User: Here is the target, a globin domain-containing protein from uncultured Tateyamaria sp.: MAQIFPTDQEACVQRQDIKAVQASFNRVLPMRDEFSTTFYGRLFELAPSVRPMFPSDTTELRAKLVDTLDYVLLHLYNLDGLKSAVAELAQKHVDYGTLPDHFAPTGEALIHALDVHSKGGLTEAEQAAWLAVYTFISDTMIEAMENAKA

And here is the starting design, a 66-residue minibinder: MPILFFDFFDELIDKVSDGELEDIFNFVINNEDYNIDRLYRIVSRKKKKSPKSEKILKILKELLSQ

Modelled complex:
Amino acid sequence: MAQIFPTDQEACVQRQDIKAVQASFNRVLPMRDEFSTTFYGRLFELAPSVRPMFPSDTTELRAKLVDTLDYVLLHLYNLDGLKSAVAELAQKHVDYGTLPDHFAPTGEALIHALDVHSKGGLTEAEQAAWLAVYTFISDTMIEAMENAKA
Amino acid sequence: MPILFFDFFDELIDKVSDGELEDIFNFVINNEDYNIDRLYRIVSRKKKKSPKSEKILKILKELLSQ
Repeated sequence: MAQIFPTDQEACVQRQDIKAVQASFNRVLPMRDEFSTTFYGRLFELAPSVRPMFPSDTTELRAKLVDTLDYVLLHLYNLDGLKSAVAELAQKHVDYGTLPDHFAPTGEALIHALDVHSKGGLTEAEQAAWLAVYTFISDTMIEAMENAKA
Repeated sequence: MPILFFDFFDELIDKVSDGELEDIFNFVINNEDYNIDRLYRIVSRKKKKSPKSEKILKILKELLSQ
């Protein structure tokens, strides 16, 4: 049974996780177009039901994926600020019809795309670090979406 | 996609306060593992730049040109 703590549990993302995700993402950046294409392709394979929520042409979203990840990675030193930013996204996701069940396939698609486009794959430590960061974000988003429903 | 789509990034980055930006900048400068280029790209994307944002951008640009 998972011990469910609020997303402000300080052990969720450690300093070594921050360094690992930043280093691995820097190695993916030269392949950013391939990375983002792989991410959406995998997401739609894992969760076909979400496809109608996205435009037919994902070109703009693919560019925004990289920018959004840069934003997240820079804010890992200030988790309170990151929570606030995620909370602002939560209202839009509620309006879009996003469900809590959508976050697992999104995380799987993300880590898959990172693993494919990081030369040699992600190390075990890098995979664990990305999972920790994604879990913090997804838990924060789910909580904020629940609070946003009025 | 629940976390990572649409144009929300531009709205989020414009809401980063000067205090938050200064904290991130000081952390990036004090840690060798950080990507100065990443911060430069983010600050460059702010639509409205305060005097503090402009100062940080200039410093980052100088660091990257070395």

Where do they meet?

Advisor: The binder's first helix lies along target Lys64, Asp67, Tyr71 and Leu89, while its other helices cover Asp70, Leu74 and Tyr77. All structures and binding outcomes here are computed, not measured. Changes are always to the binder, and each variant is compared with the reference, the best design so far.

User: What do p.Ile3Asp and p.Phe6Tyr do?

Advisor: Ile3 grazes target His93, and Phe6 grazes Lys64. Predicted binding is essentially unchanged. The pose shifts, with Asp3 hydrogen-bonding to target Tyr40 and Tyr6 to Glu60, but lost packing at binder Phe8 may offset this.

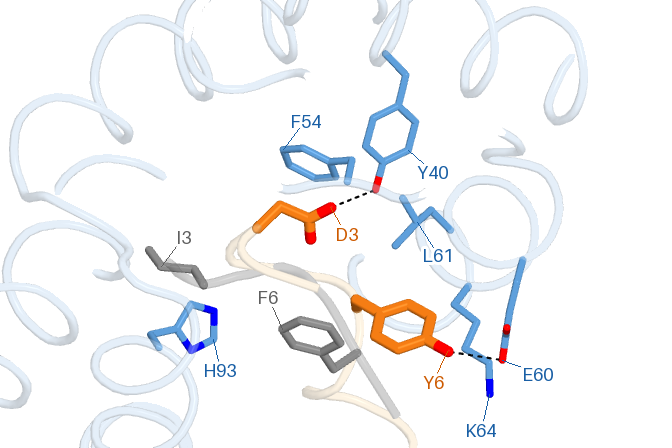
Changes p.Ile3Asp and p.Phe6Tyr near target Tyr40 and Glu60, with old side chains gray (overlaid on the new pose), new ones orange and target residues blue. These views use one predicted model apiece and draw its polar contacts as dashes; the discussion ignores those that don't recur across predictions.

User: And p.Val16Ile?

Advisor: Val16 only brushes target Tyr71 and His75. The change is predicted to improve binding and enters the reference. Ile16 packs against Tyr71, so its extra carbon probably fills a small gap.

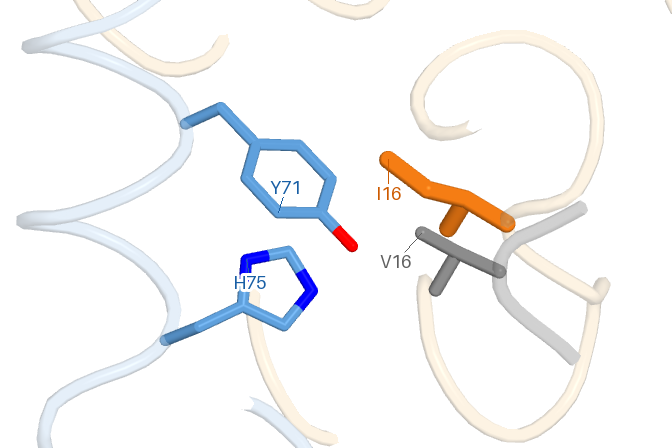
Change p.Val16Ile beside target Tyr71 and His75.

User: What about p.Asn35Leu?

Advisor: Asn35 lightly touches target Asn26. This is predicted to impair binding. Leu35 makes little contact, and binder Glu20 loses its hydrogen bond to target His75, which may explain the cost.

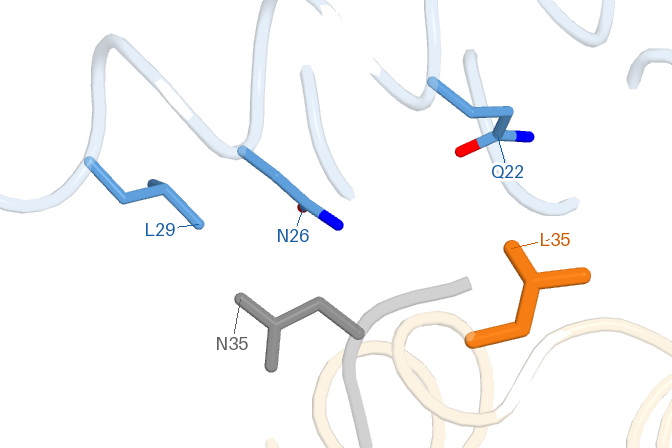
Change p.Asn35Leu near target Gln22 and Asn26.

User: How does p.Tyr34Asp fare?

Advisor: Tyr34 rests on target Gln22 and Leu74. Predicted binding holds steady. Asp34 merely skims Asn26, suggesting the ring is dispensable.

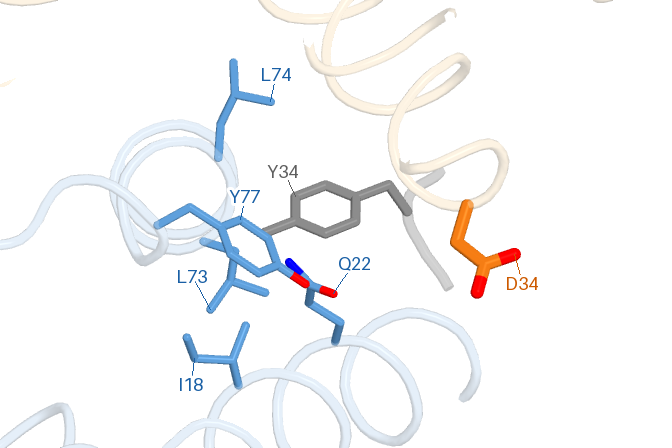
Change p.Tyr34Asp near target Gln22 and Leu74.

User: Take p.Ile42Val with p.Arg45Lys.

Advisor: Ile42 contacts target Asp67, Asp70, Tyr71 and Leu74; Arg45 forms a salt bridge with Asp67. The pair is predicted to improve binding, and both are kept. Val42 retains Asp70 and Leu74, and Lys45 preserves the bridge. Smaller side chains may fit more comfortably, though neither is tested alone.

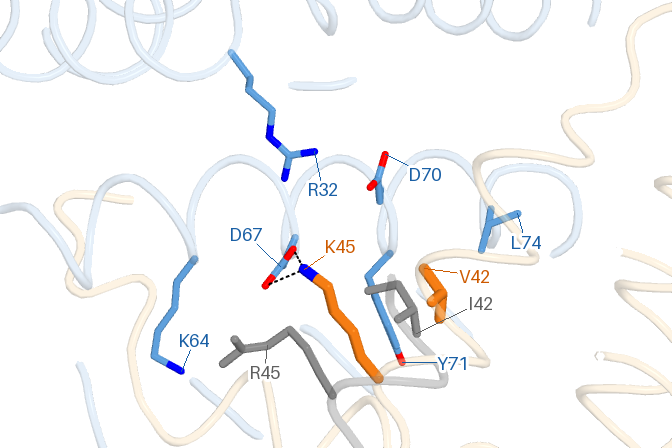
Changes p.Ile42Val and p.Arg45Lys by target Asp67, Asp70 and Leu74.

User: What if p.Pro2Gly, p.Asn35Leu and p.Arg38Ile come together?

Advisor: Pro2 grazes target Phe54. Asn35 and Arg38 hydrogen-bond to Gln22 and Asn26, and Arg38 also pairs with Asp70. The combination is predicted to impair binding. Gly2 touches little, while Leu35 and Ile38 offer only packing, perhaps too little here to replace those polar bonds.

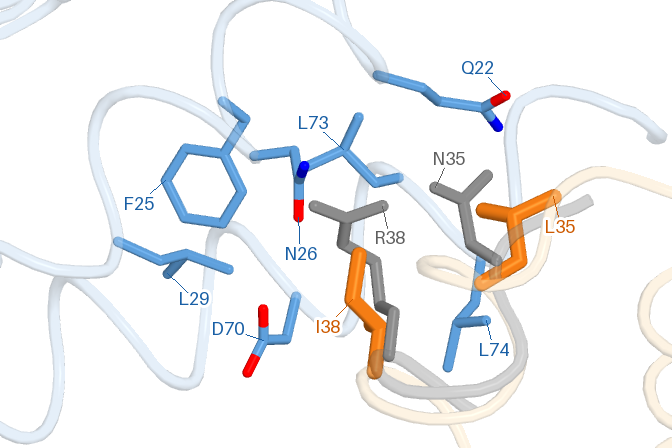
Changes p.Arg38Ile and p.Asn35Leu near target Gln22, Asn26 and Asp70.

User: And p.Ile3Leu, p.Phe27Glu and p.Lys45Trp?

Advisor: Ile3 skims target Tyr40, Phe54 and His93, Phe27 lies on Tyr77, and Lys45 pairs with Asp67. Binding is predicted to suffer. Leu3 packs on Phe54 and Thr98, and Glu27 gains a salt bridge to target Arg15, but bulky Trp45 hardly meets Asp67. No single cause stands out.

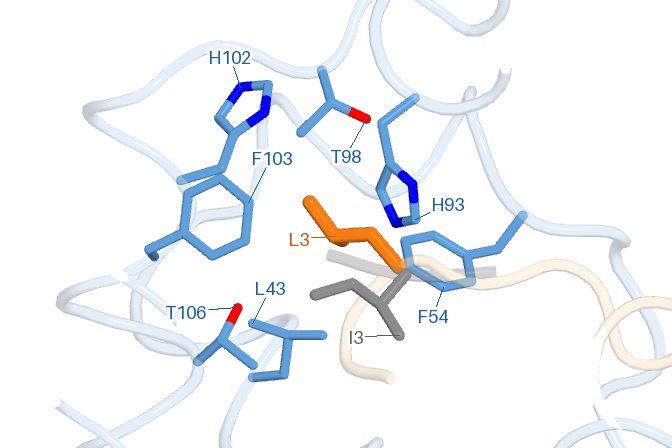
Change p.Ile3Leu near target Phe54 and Thr98.

User: How about p.Phe9Tyr with p.Leu39Trp?

Advisor: Phe9 sits against target Asp67, Thr68 and Tyr71, and Leu39 against Leu74. These are predicted to impair binding severely. Tyr9 loses Tyr71; Trp39 keeps Leu74, but binder Ile24 and Arg38 lose packing. The added bulk may pry the surfaces apart.

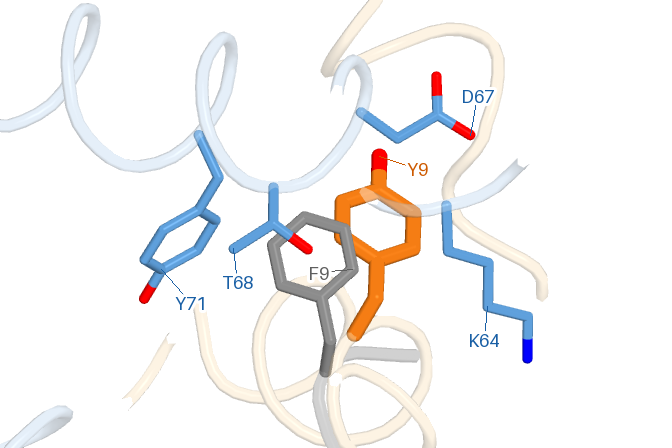
Change p.Phe9Tyr beside target Asp67, Thr68 and Tyr71.

User: Consider p.Asp7Glu, p.Phe9Leu, p.Leu12Asn and p.Lys15Gln.

Advisor: Asp7 brushes target Lys64, Phe9 and Leu12 share Tyr71, Leu12 also meets Leu89, and Lys15 pairs with Glu88. Predicted binding falls sharply. Glu7 reaches Leu61, but Leu9 keeps only Thr68, Asn12 scarcely touches Tyr71, and Gln15 loses the salt bridge. Giving up hydrophobic cover and a charge pair together is probably costly.

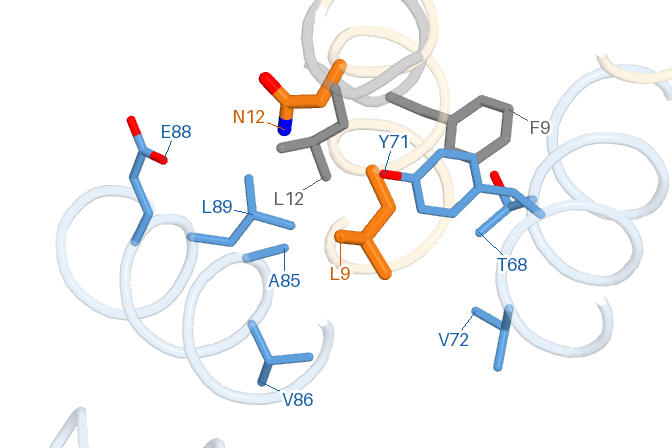
Changes p.Phe9Leu and p.Leu12Asn near target Thr68, Tyr71 and Leu89.

User: What of p.Met1Ile, p.Phe9Met, p.Asp10Gly and p.Glu20Val?

Advisor: Met1 has no stable partner, Phe9 covers target Asp67, Thr68 and Tyr71, Asp10 pairs with Lys64, and Glu20 grazes His75 and Tyr77. The set is predicted to impair binding. Ile1 finds Met53 and Val20 skims His75, but Met9 holds only Thr68. Gly10 drops the salt bridge and may loosen the helix.

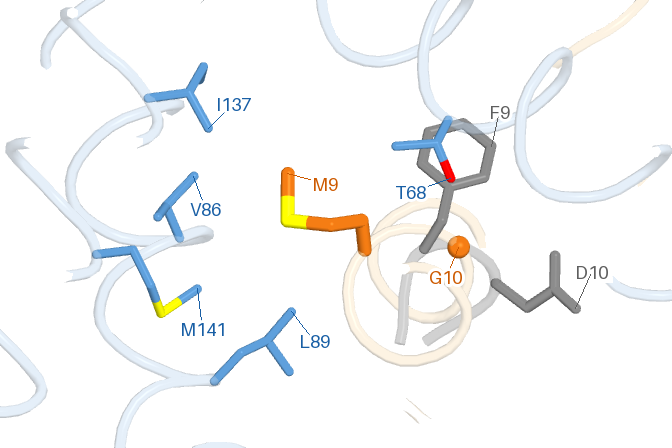
Changes p.Phe9Met and p.Asp10Gly near target Thr68, with the old binder overlaid on the new pose.

User: Suppose p.Met1Gln, p.Ile3Phe, p.Phe9Ala and p.Arg38Ile.

Advisor: Met1 is free and Ile3 barely engaged; Phe9 has those same partners, and Arg38 bonds to target Gln22, Asn26 and Asp70. Together they are predicted to improve binding, and all become part of the reference. Gln1 touches little, Phe3 packs on target Met53, Phe54, Pro55 and Leu61, and Ile38 on Asp70, Leu73 and Leu74. Binder Phe5 gains target Val72, Val86 and Leu89. Small Ala9, still against Asp67 and Thr68, may let the helix settle deeper, although credit cannot be divided.

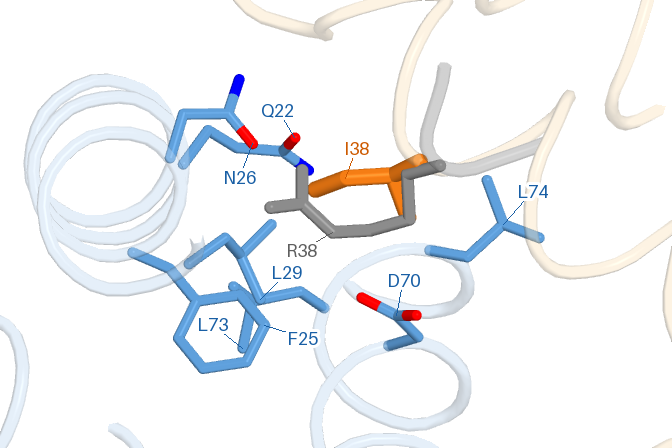
Change p.Arg38Ile near target Asp70, Leu73 and Leu74.

User: Then p.Asp7Glu with p.Ile38Glu?

Advisor: Asp7 rests on target Leu61, and Ile38 on Asp70, Leu73 and Leu74. No real difference in binding is predicted. Glu7 hydrogen-bonds to Tyr40 and Glu38 to Gln22, but repulsion between Glu38 and Asp70 may cancel the benefit.

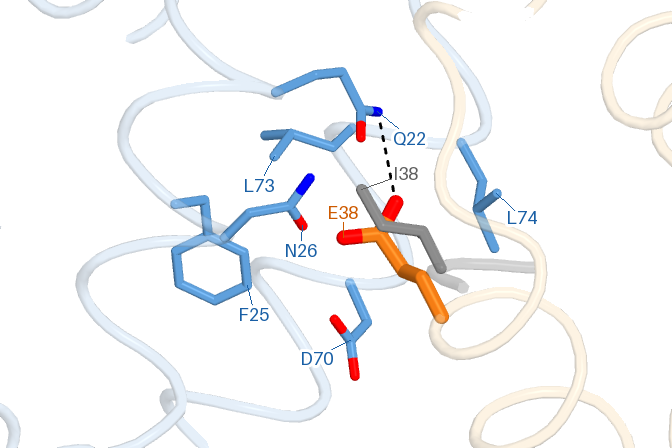
Change p.Ile38Glu near target Gln22 and Asp70.

User: And p.Pro2His, p.Phe6Leu and p.Lys45Val?

Advisor: Pro2 skims target Phe54, Phe6 packs on Phe39, Leu65 and Thr68, and Lys45 pairs with Asp67 near Arg32. Predicted binding stays level. His2 meets Tyr96, and Leu6 keeps Phe39 and Leu65. Val45 sheds both the salt bridge and the nearby like charge, possibly an even trade.

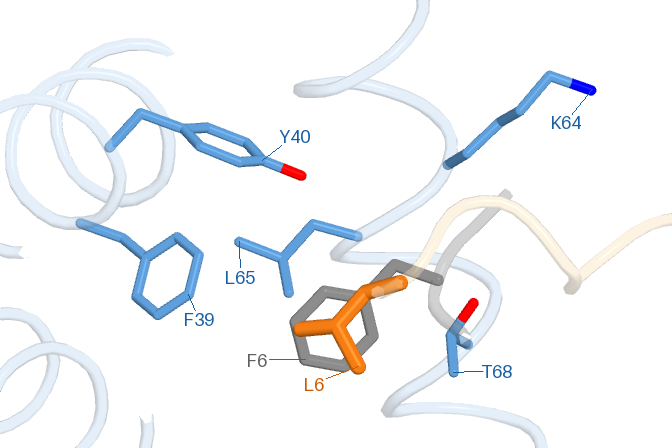
Change p.Phe6Leu beside target Phe39 and Leu65.

User: What happens with p.Phe5Trp and p.Tyr34Leu?

Advisor: Phe5 nestles among target Thr68, Val72, Val86, Leu89, Ile137 and Met141; Tyr34 contacts Ile18 and Tyr77. Binding is predicted to remain about the same. Leu34 packs on Lys19 and Tyr77, while Trp5 touches the pocket only lightly. The contacts do not clearly explain this tolerance.

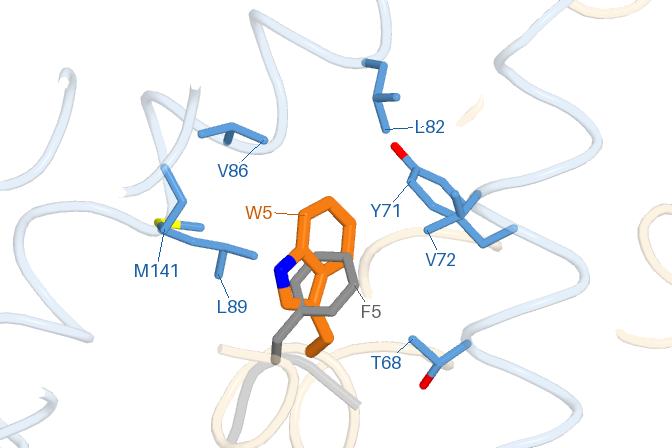
Change p.Phe5Trp near target Thr68, Leu89 and Met141.

User: How about p.Asp7Val, p.Asp10Asn, p.Asn35Asp and p.Arg41Tyr?

Advisor: Asp7 touches target Leu61, Asp10 lies near Asp67, Asn35 has a backbone hydrogen bond with Gln22, and Arg41 contacts Leu29 and pairs with Asp70. These are predicted to impair binding greatly. No reliable pose emerges, so the new contacts are unknown; losing the Asp70 bridge is one possible cause.

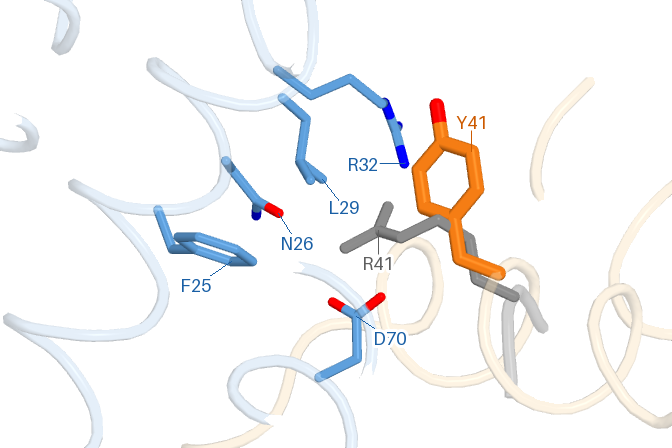
Change p.Arg41Tyr with target Leu29 and Asp70.

User: Take p.Phe5Ile, p.Phe6Gln, p.Ala9Lys and p.Leu12His.

Advisor: Phe5 occupies its pocket, Phe6 meets target Phe39 and Leu65, Ala9 faces Asp67 and Thr68, and Leu12 lies on Tyr71. Predicted binding is much weaker. The pose shifts, moving Ile5 to Leu69 and Tyr134 and putting Lys9 near the like charge of Lys92. Gln6 and His12 hydrogen-bond to Tyr40 and Glu88, apparently poor substitutes for hydrophobic burial.

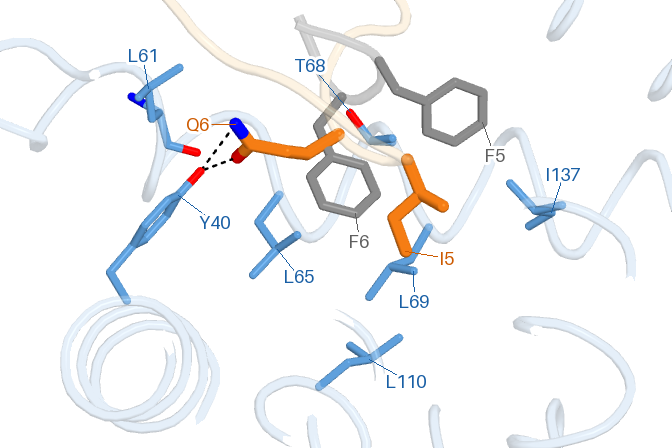
Changes p.Phe5Ile and p.Phe6Gln near target Tyr40 and Leu69, with the old binder overlaid on the new pose.

User: What about p.Pro2Gly, p.Phe8Tyr and p.Asn35Leu?

Advisor: Pro2 grazes target Phe54, Phe8 packs on Leu89, Lys92 and His93, and Asn35 has its backbone bond with Gln22. This variant is predicted to improve binding and becomes the reference. Tyr8 keeps the same partners, Leu35 packs on Gln22, and binder Phe3 gains target Val50 and His102, perhaps freed by flexible Gly2. Since Gly2 and Leu35 also appear in variants predicted to bind less well, their value seems to depend on context.

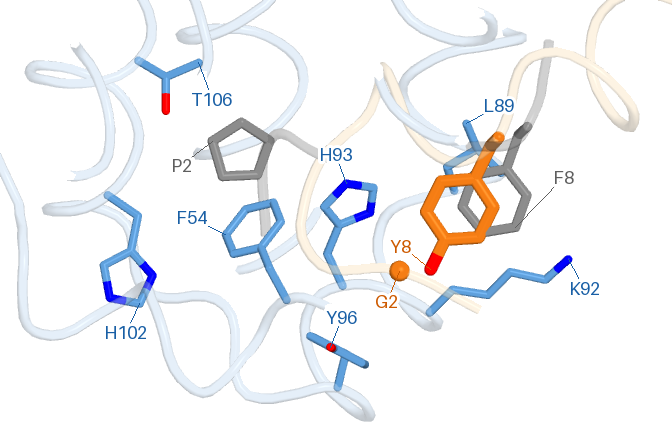
Changes p.Phe8Tyr and p.Pro2Gly near target Leu89, His93 and Tyr96.

User: And p.Phe3Asp, p.Phe5Met, p.Phe6Ala and p.Glu20Val?

Advisor: Phe3, Phe5 and Phe6 pack against target residues including Phe54, Val86 and Phe39, respectively, and Glu20 hydrogen-bonds to His75. The changes are predicted to impair binding. Asp3 trades packing for hydrogen bonds to Tyr40 and Tyr96, Met5 loses Val72 and Leu89, Ala6 loses Phe39 and Leu65, and Val20 only brushes His75. The pocket is probably underfilled.

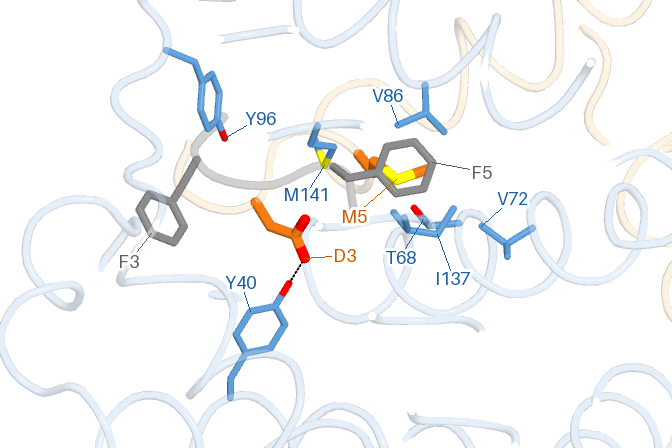
Changes p.Phe5Met and p.Phe3Asp near target Tyr40, Val86 and Met141.

User: How do p.Phe5Val, p.Ala9Glu, p.Leu35Ala and p.Arg41His fare?

Advisor: Phe5 sits in its pocket, Ala9 against target Lys64, Asp67 and Thr68, Leu35 on Gln22, and Arg41 pairs with Asp70. A large loss of binding is predicted. Ala35 keeps Gln22, but Val5 moves to Phe103 and Ile137, Glu9 merely grazes Lys92, and His41 meets Arg32 without the salt bridge. Several anchors seem to fail together.

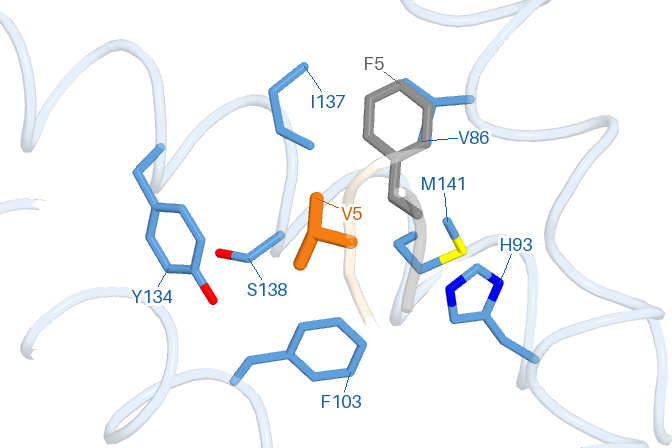
Change p.Phe5Val near target Phe103 and Ile137.

User: Which design is best overall?

Advisor: The reference that gains Gly2, Tyr8 and Leu35, which also carries Gln1, Phe3, Ala9, Ile16, Ile38, Val42 and Lys45. It is predicted to bind far better than the start, with a confidently modelled interface.

Its sequence is: QGFLFFDYADELIDKISDGELEDIFNFVINNEDYLIDILYRVVSKKKKKSPKSEKILKILKELLSQ

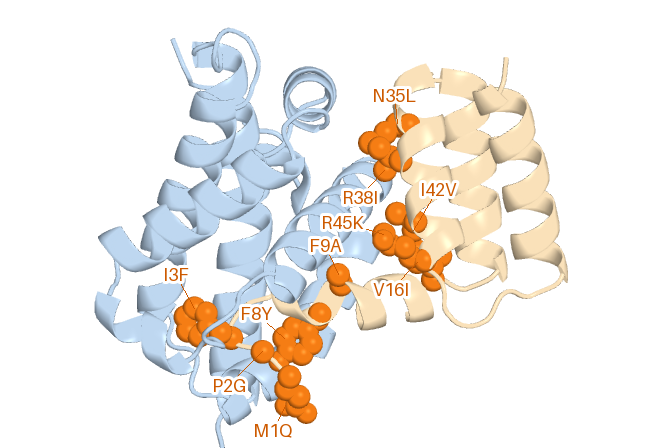
The final complex, with the target pale blue, the binder pale orange and side chains differing from the start as orange spheres.

User: So what does this target want?

Advisor: The predictions favor large hydrophobic side chains near the binder's N-terminus: Phe3 against target Phe54 and Tyr96, an aromatic at 5 by Val86 and Met141, phenylalanine or leucine at 6 by Phe39 and Leu65, and a ring at 8 against His93. They favor alanine at 9, Leu12 and Ile16 over target Tyr71, and modest aliphatic residues at 39 and 42 over Leu74. Binder Lys15 and Arg41 supply charge partners for target Glu88 and Asp70, while binder positions 34 and 38 appear more forgiving.

Most evidence comes from combined changes, but it argues against charge or added bulk at 9, tryptophan at 39 or 45, polar residues at 12, shrinking the residue at 5, and giving up Arg41.